Side-chain recognition in a minibinder for a DUF4176 protein

The target is the DUF4176 domain-containing protein from Pseudoscardovia radai.

Target sequence: MSSDEQIILPLGSIVHVKGGTEEQRLMIVARGSLTEVDGTTGYFDYAAVSCPEGLVDASQMLFFNREDVKDVVFVGFRDAREQFFAEHYDQVVSATPYPKLHVTREDSHE

Starting minibinder sequence: QSGYDAAFFRLYLPKKDREYLAKLAEAYRKGEKEYAIKEVRKFFIERFGDELGEILFQMFKMAFMQ

Folding the sequences together gives this model.
Amino acid sequence: MSSDEQIILPLGSIVHVKGGTEEQRLMIVARGSLTEVDGTTGYFDYAAVSCPEGLVDASQMLFFNREDVKDVVFVGFRDAREQFFAEHYDQVVSATPYPKLHVTREDSHE
Amino acid sequence: QSGYDAAFFRLYLPKKDREYLAKLAEAYRKGEKEYAIKEVRKFFIERFGDELGEILFQMFKMAFMQ
Repeated sequence: MSSDEQIILPLGSIVHVKGGTEEQRLMIVARGSLTEVDGTTGYFDYAAVSCPEGLVDASQMLFFNREDVKDVVFVGFRDAREQFFAEHYDQVVSATPYPKLHVTREDSHE
Repeated sequence: QSGYDAAFFRLYLPKKDREYLAKLAEAYRKGEKEYAIKEVRKFFIERFGDELGEILFQMFKMAFMQ
């Protein structure tokens, strides 16, 4: 897709998100995750947990997209398998019948 | 098994297809490696075409078949 310029970050990357505080550091643990928001099934680029707390409760996972990343605190591990996934991520997700979901202002705050 | 129900593949595969592929991944682990690889690749190619199908096959193989 021509509109997506940022390369999908590796698993284990730690980021700040737009609308979050500087104390809220999020670790990416899944990518291209299907979920349901307000009766609509779709996907986000990232699913993350709070750092350093980790996966305390699955209901506390945060979902967001590449455009929602404010800055990258730490770039996760990249090997050949991760590189293959990242290189083909956009091509693969562009072909899914599911809509891309987006973070709203009510769910993300400055 | 349940480990083959990764969230990413839910984007493309309904539950029935994911269960079928999980059985093939199990056959792979039990020693039917050539059969399992051939059938998984065939599944992706027939469903998604040569280019996308091959990419999805390679992603599946990397995640679930060593």

All structures and binding effects described here are predicted by computation, and none has been measured.

The first variant changes the binder's L to W at position 11 and I to S at position 55. What the pair is predicted to do is weaken binding. The sites lie in helices 1 and 4, but neither the start nor the variant has a reliably placed complex, so contacts offer no explanation. The start remains the working design.

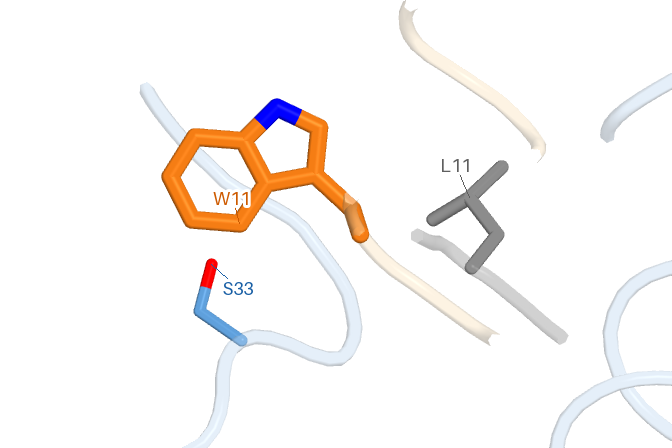
L to W at position 11 near target S33, with the old binder laid onto the new pose, the old side chain in gray, the new in orange and the target's residues in blue. Each close-up shows one of several predicted models, with close polar atoms joined by dashes; the text goes by what most predictions agree on, which may be fewer bonds.

Carrying F to Y at position 48 and L to N at position 52, the modelled complex appears more stable than that of the working design. A defined binding mode emerges, in which N52 of binder helix 4 hydrogen-bonds to target Q91 and Y48 of helix 3 grazes target A95. An amide can pair with glutamine as leucine cannot, although either mutation could be responsible for the gain. Both are carried forward.

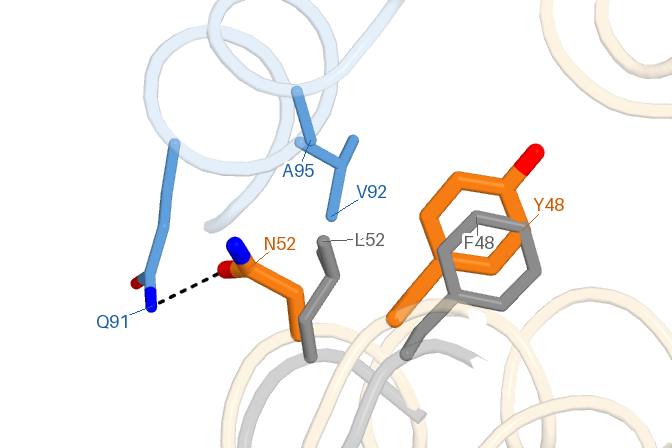
L to N at position 52 and F to Y at position 48, with target Q91, V92 and A95.

Think of M to K at position 62 as a large downgrade to predicted binding. In the working design this helix 4 methionine lies against target R81 and F84, with a backbone hydrogen bond to R81. With lysine, the binder has no dependable placement. A positive charge probably sits poorly beside an arginine and an aromatic ring, so methionine stays.

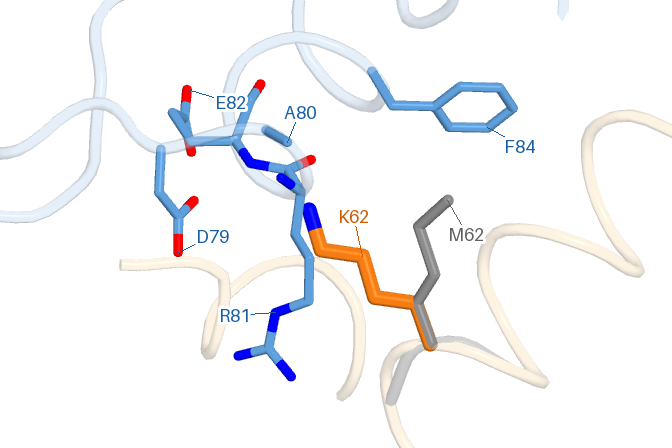
M to K at position 62, overlaid on the earlier design's pose, with target R81, F84 and their neighbours.

With F to T at position 8 and L to S at position 11, the binder is expected to hold the target less avidly. Both sites are in helix 1. F8 rests on target F85, Y89, V92 and V93, while L11 meets target G32, L34 and Y43 and makes a backbone hydrogen bond to T96. In the variant the binder shifts: T8 lies against target G32 and S33, and S11 only brushes L34. Binder Y12 also trades target V92 for G32 and L34. The small polar side chains seem unable to fill the space left by the hydrophobic pair, and neither is kept.

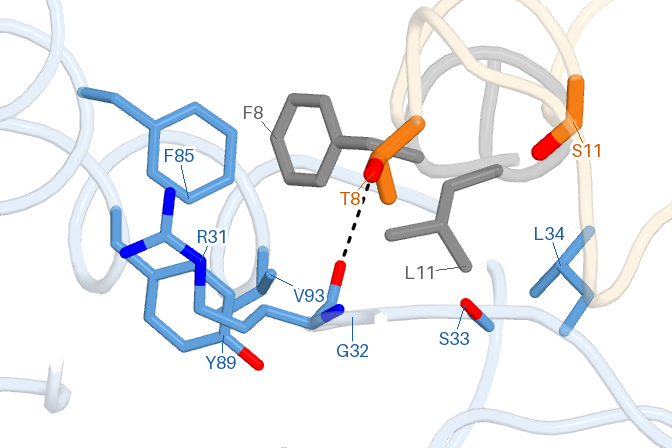
F to T at position 8 and L to S at position 11, with target residues including G32, S33, L34, F85 and Y89.

For L to I at position 11 with M to F at position 62, the predicted binding outlook is strongly negative. The complex becomes uncertain, leaving no assurance that position 11 still meets target G32, L34 and Y43, or position 62 target R81 and F84. Both mutations preserve hydrophobicity, so shape may be the difficulty: isoleucine branches close to the backbone, and phenylalanine is bulkier and stiffer than methionine. Their effects cannot be separated, and both are dropped.

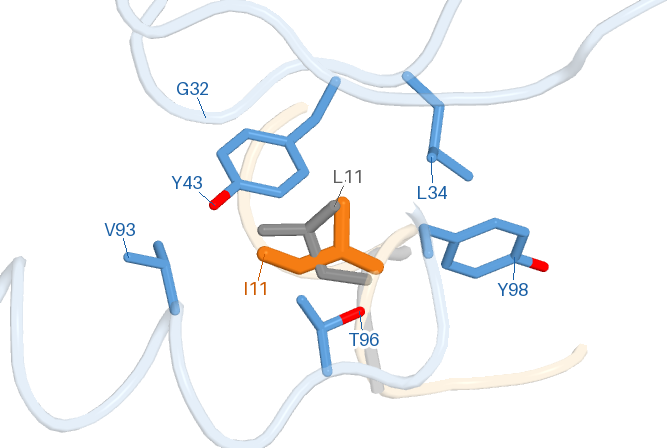
L to I at position 11, with target G32, L34, Y43, V93, T96 and Y98.

What I to E at position 37 and F to V at position 43 do in the model is strengthen binding. Neither helix 3 site touches the target consistently, before or after. Elsewhere, binder Y48 settles more fully against target A95, while binder Y4 and I55 lose contact with target F85 and Q91, respectively. The benefit may come indirectly through the binder's own fold, but the contacts do not establish this. Both mutations join the working design.

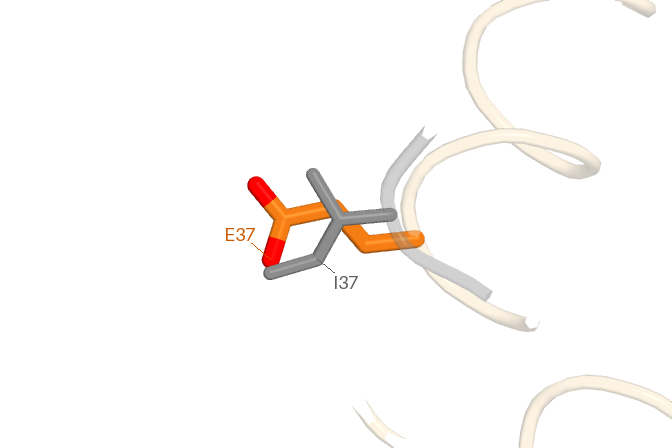
I to E at position 37, with no target residue near enough to be drawn.

Carrying Q to G at position 58, the complex is predicted to be less stable than that of the working design. The glutamine, in helix 4, lies against target F84, which glycine scarcely reaches. A new contact between binder F8 and target G32 does not make up the difference. Glycine probably costs both coverage of the ring and some helix stability, so Q58 is retained.

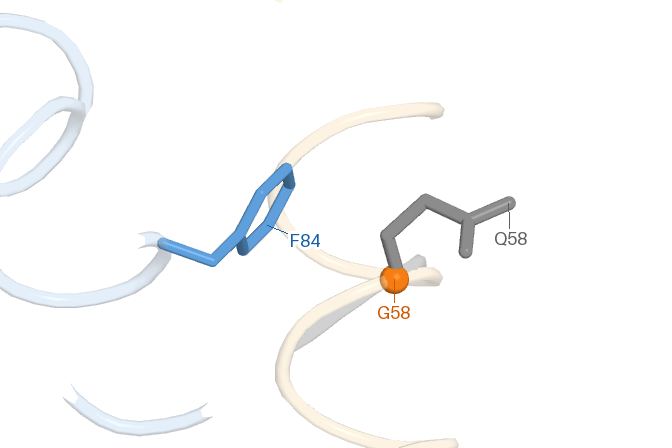
Q to G at position 58, with target F84.

Think of Y to G at position 48 as a downgrade to computed binding. The tyrosine covers target A95, whereas glycine makes no lasting contact, although binder F8 gains one with target V93. This single mutation suggests that a substantial side chain is useful here, for its contact or for supporting helix 3. It does not show whether the hydroxyl matters. Y48 stays.

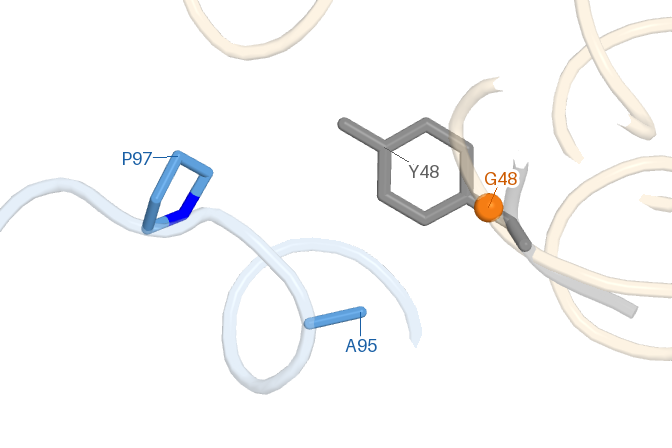
Y to G at position 48, with target A95 and P97.

With R to Y at position 10 and Y to M at position 12, the binder is predicted to bind far less avidly. In helix 1 of the working design, R10 leans on target L34. Y12 lies against target V92 and T96 and hydrogen-bonds to the backbone of V92 and V93. The variant gives up both the arginine and the ring at position 12, and it has no well-defined place on the target. Either change could be responsible, and neither is adopted.

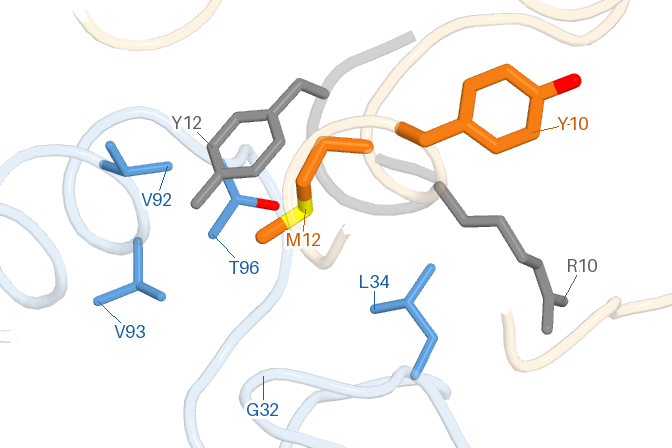
Y to M at position 12 and R to Y at position 10, with target G32, L34, V92, V93 and T96.

For M to F at position 59, the modelled binding outlook is likely negative. Both side chains reach from helix 4 to target F84, F85, H88 and V92, but in the variant binder I55 loses its contact with F84. Although a ring might seem suited to such aromatic surroundings, flexible methionine probably fits them with less disturbance to its neighbours. It is retained.

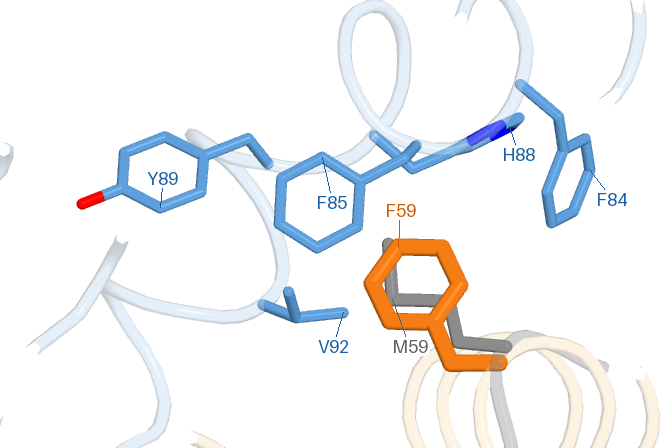
M to F at position 59, with target F84, F85, H88, Y89 and V92.

What Y to F at position 12 is predicted to do is strengthen binding. Removing the hydroxyl sacrifices the hydrogen bonds to the backbone of target V92 and V93. The ring, however, keeps its contacts with V92 and T96 and now rests on V93 too, while binder F8 adds contacts with target G32 and V93. Burying a hydroxyl means stripping water from it, and here closer nonpolar contact appears to be worth more than the hydrogen bonds. F12 enters the working design.

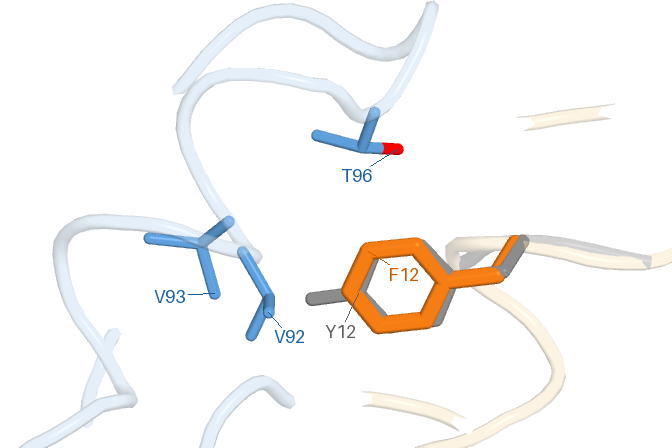
Y to F at position 12, with target V92, V93 and T96.

Carrying E to F at position 51 and M to K at position 59, the modelled complex appears much less stable than that of the working design. No reliable arrangement remains. Phenylalanine cannot reproduce the hydrogen bond from E51, in helix 4, to target Q91, and lysine would bring a charge among target F84, F85, H88 and V92. Both are plausible penalties, though their shares are unknown, and the pair is discarded.

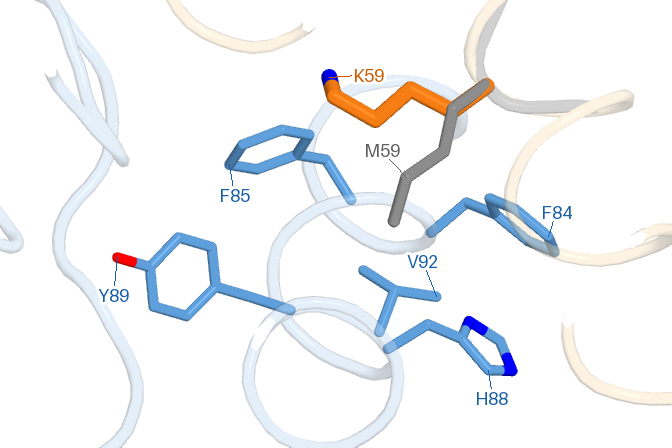
M to K at position 59, overlaid on the earlier design's pose, with target F84, F85, H88, Y89 and V92.

Think of R to M at position 10 as a major downgrade to expected binding. This mutation alone leaves the binder without a trustworthy placement. Arginine's only contact is with target L34, which methionine might be expected to match, so the contacts do not account for so large a loss. Its charge or polar tip may matter in a less direct way. R10 is kept.

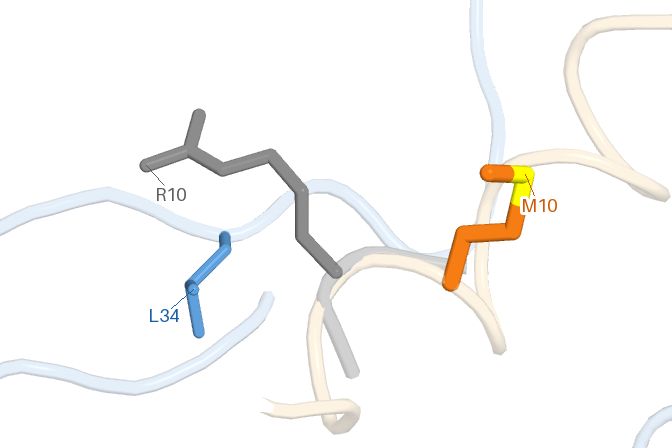
R to M at position 10, overlaid on the earlier design's pose, with target L34.

With A to I at position 7 and L to I at position 56, the model suggests that the binder may well bind less avidly. In helix 1, A7 just skims target G32, whereas I7 lies against target S33. In helix 4, either residue at position 56 touches target V92. These contacts reveal no clear penalty, though isoleucine generally favors a helix less than alanine or leucine does. The working design is unchanged.

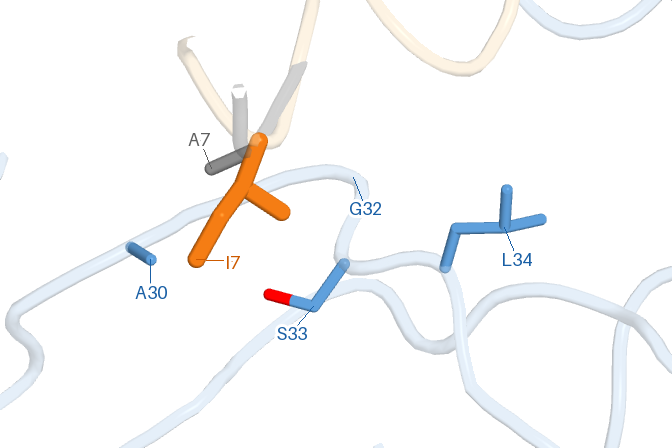
A to I at position 7, with target A30, G32, S33 and L34.

For L to N at position 11 with E to Y at position 51, the computed binding outlook is sharply negative. The binding mode is no longer defined. Asparagine would put a polar amide against target G32, L34 and Y43, and tyrosine may be unable to take over glutamate's hydrogen bond to target Q91. Neither mutation is tested alone, and neither is kept.

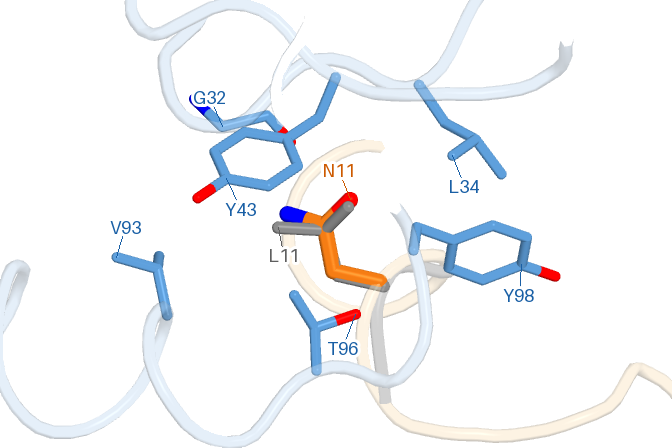
L to N at position 11, overlaid on the earlier design's pose, with target residues including G32, L34, Y43 and T96.

What A to S at position 7 and R to Y at position 10 do to predicted binding is weaken it greatly. The variant has no dependable position on the target, where A7 previously skimmed G32 and R10 lay against L34. Every replacement of R10 tried has this result, which points toward the loss of arginine, although serine may contribute. Both mutations are set aside.

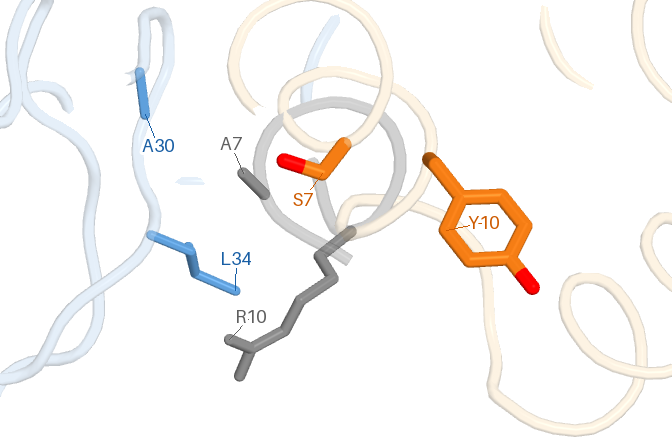
R to Y at position 10 and A to S at position 7, overlaid on the earlier design's pose, with target A30 and L34.

The best design overall therefore carries Y to F at position 12, I to E at 37, F to V at 43, F to Y at 48 and L to N at 52. Its predicted binding is far better than that of the start, and its interface is modelled with confidence.

Final minibinder sequence: QSGYDAAFFRLFLPKKDREYLAKLAEAYRKGEKEYAEKEVRKVFIERYGDENGEILFQMFKMAFMQ

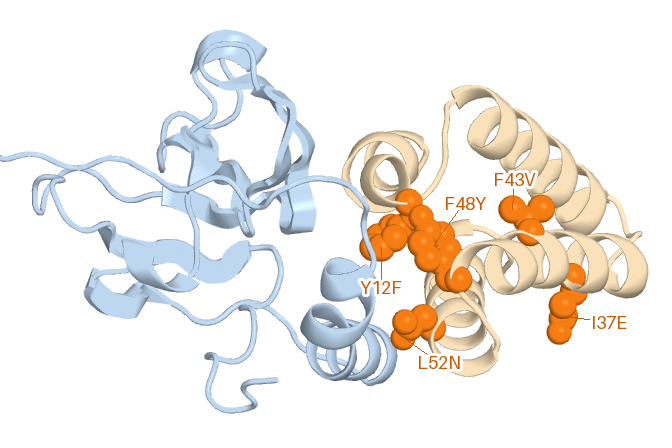
The whole final complex, with the target in pale blue, the binder in pale orange and the side chains that differ from the start as orange spheres.

On this target, the predictions favor a largely hydrophobic face built from binder helices 1 and 4. Helix 1 does best with an aromatic F8 against target G32, F85, Y89, V92 and V93, and with F12, preferred over tyrosine, against target V92, V93 and T96. L11 meets target G32, L34 and Y43 and makes a backbone hydrogen bond to T96; all its replacements fare worse, though always alongside another mutation. Position 10, beside target L34, favors arginine for reasons that remain unclear.

In helix 4, the predictions favor flexible, uncharged methionines, with M59 against target F84, F85, H88 and V92 and M62 against target R81 and F84. Binder I55 and L56 add aliphatic contact with target V92, and binder I55 and Q58 help cover target F84. Polar side chains have their place at binder E51 and N52, which both hydrogen-bond to target Q91. From helix 3, Y48 covers target A95, while binder E37 and V43 are favored as a pair away from the interface.

The clearest changes to avoid, according to the predictions, are replacing R10, putting lysine at position 62 or phenylalanine at 59, and cutting positions 48 or 58 back to glycine. Paired mutations also argue, less directly, against polar or charged residues at positions 8, 11 and 59 and against aromatic residues at 51.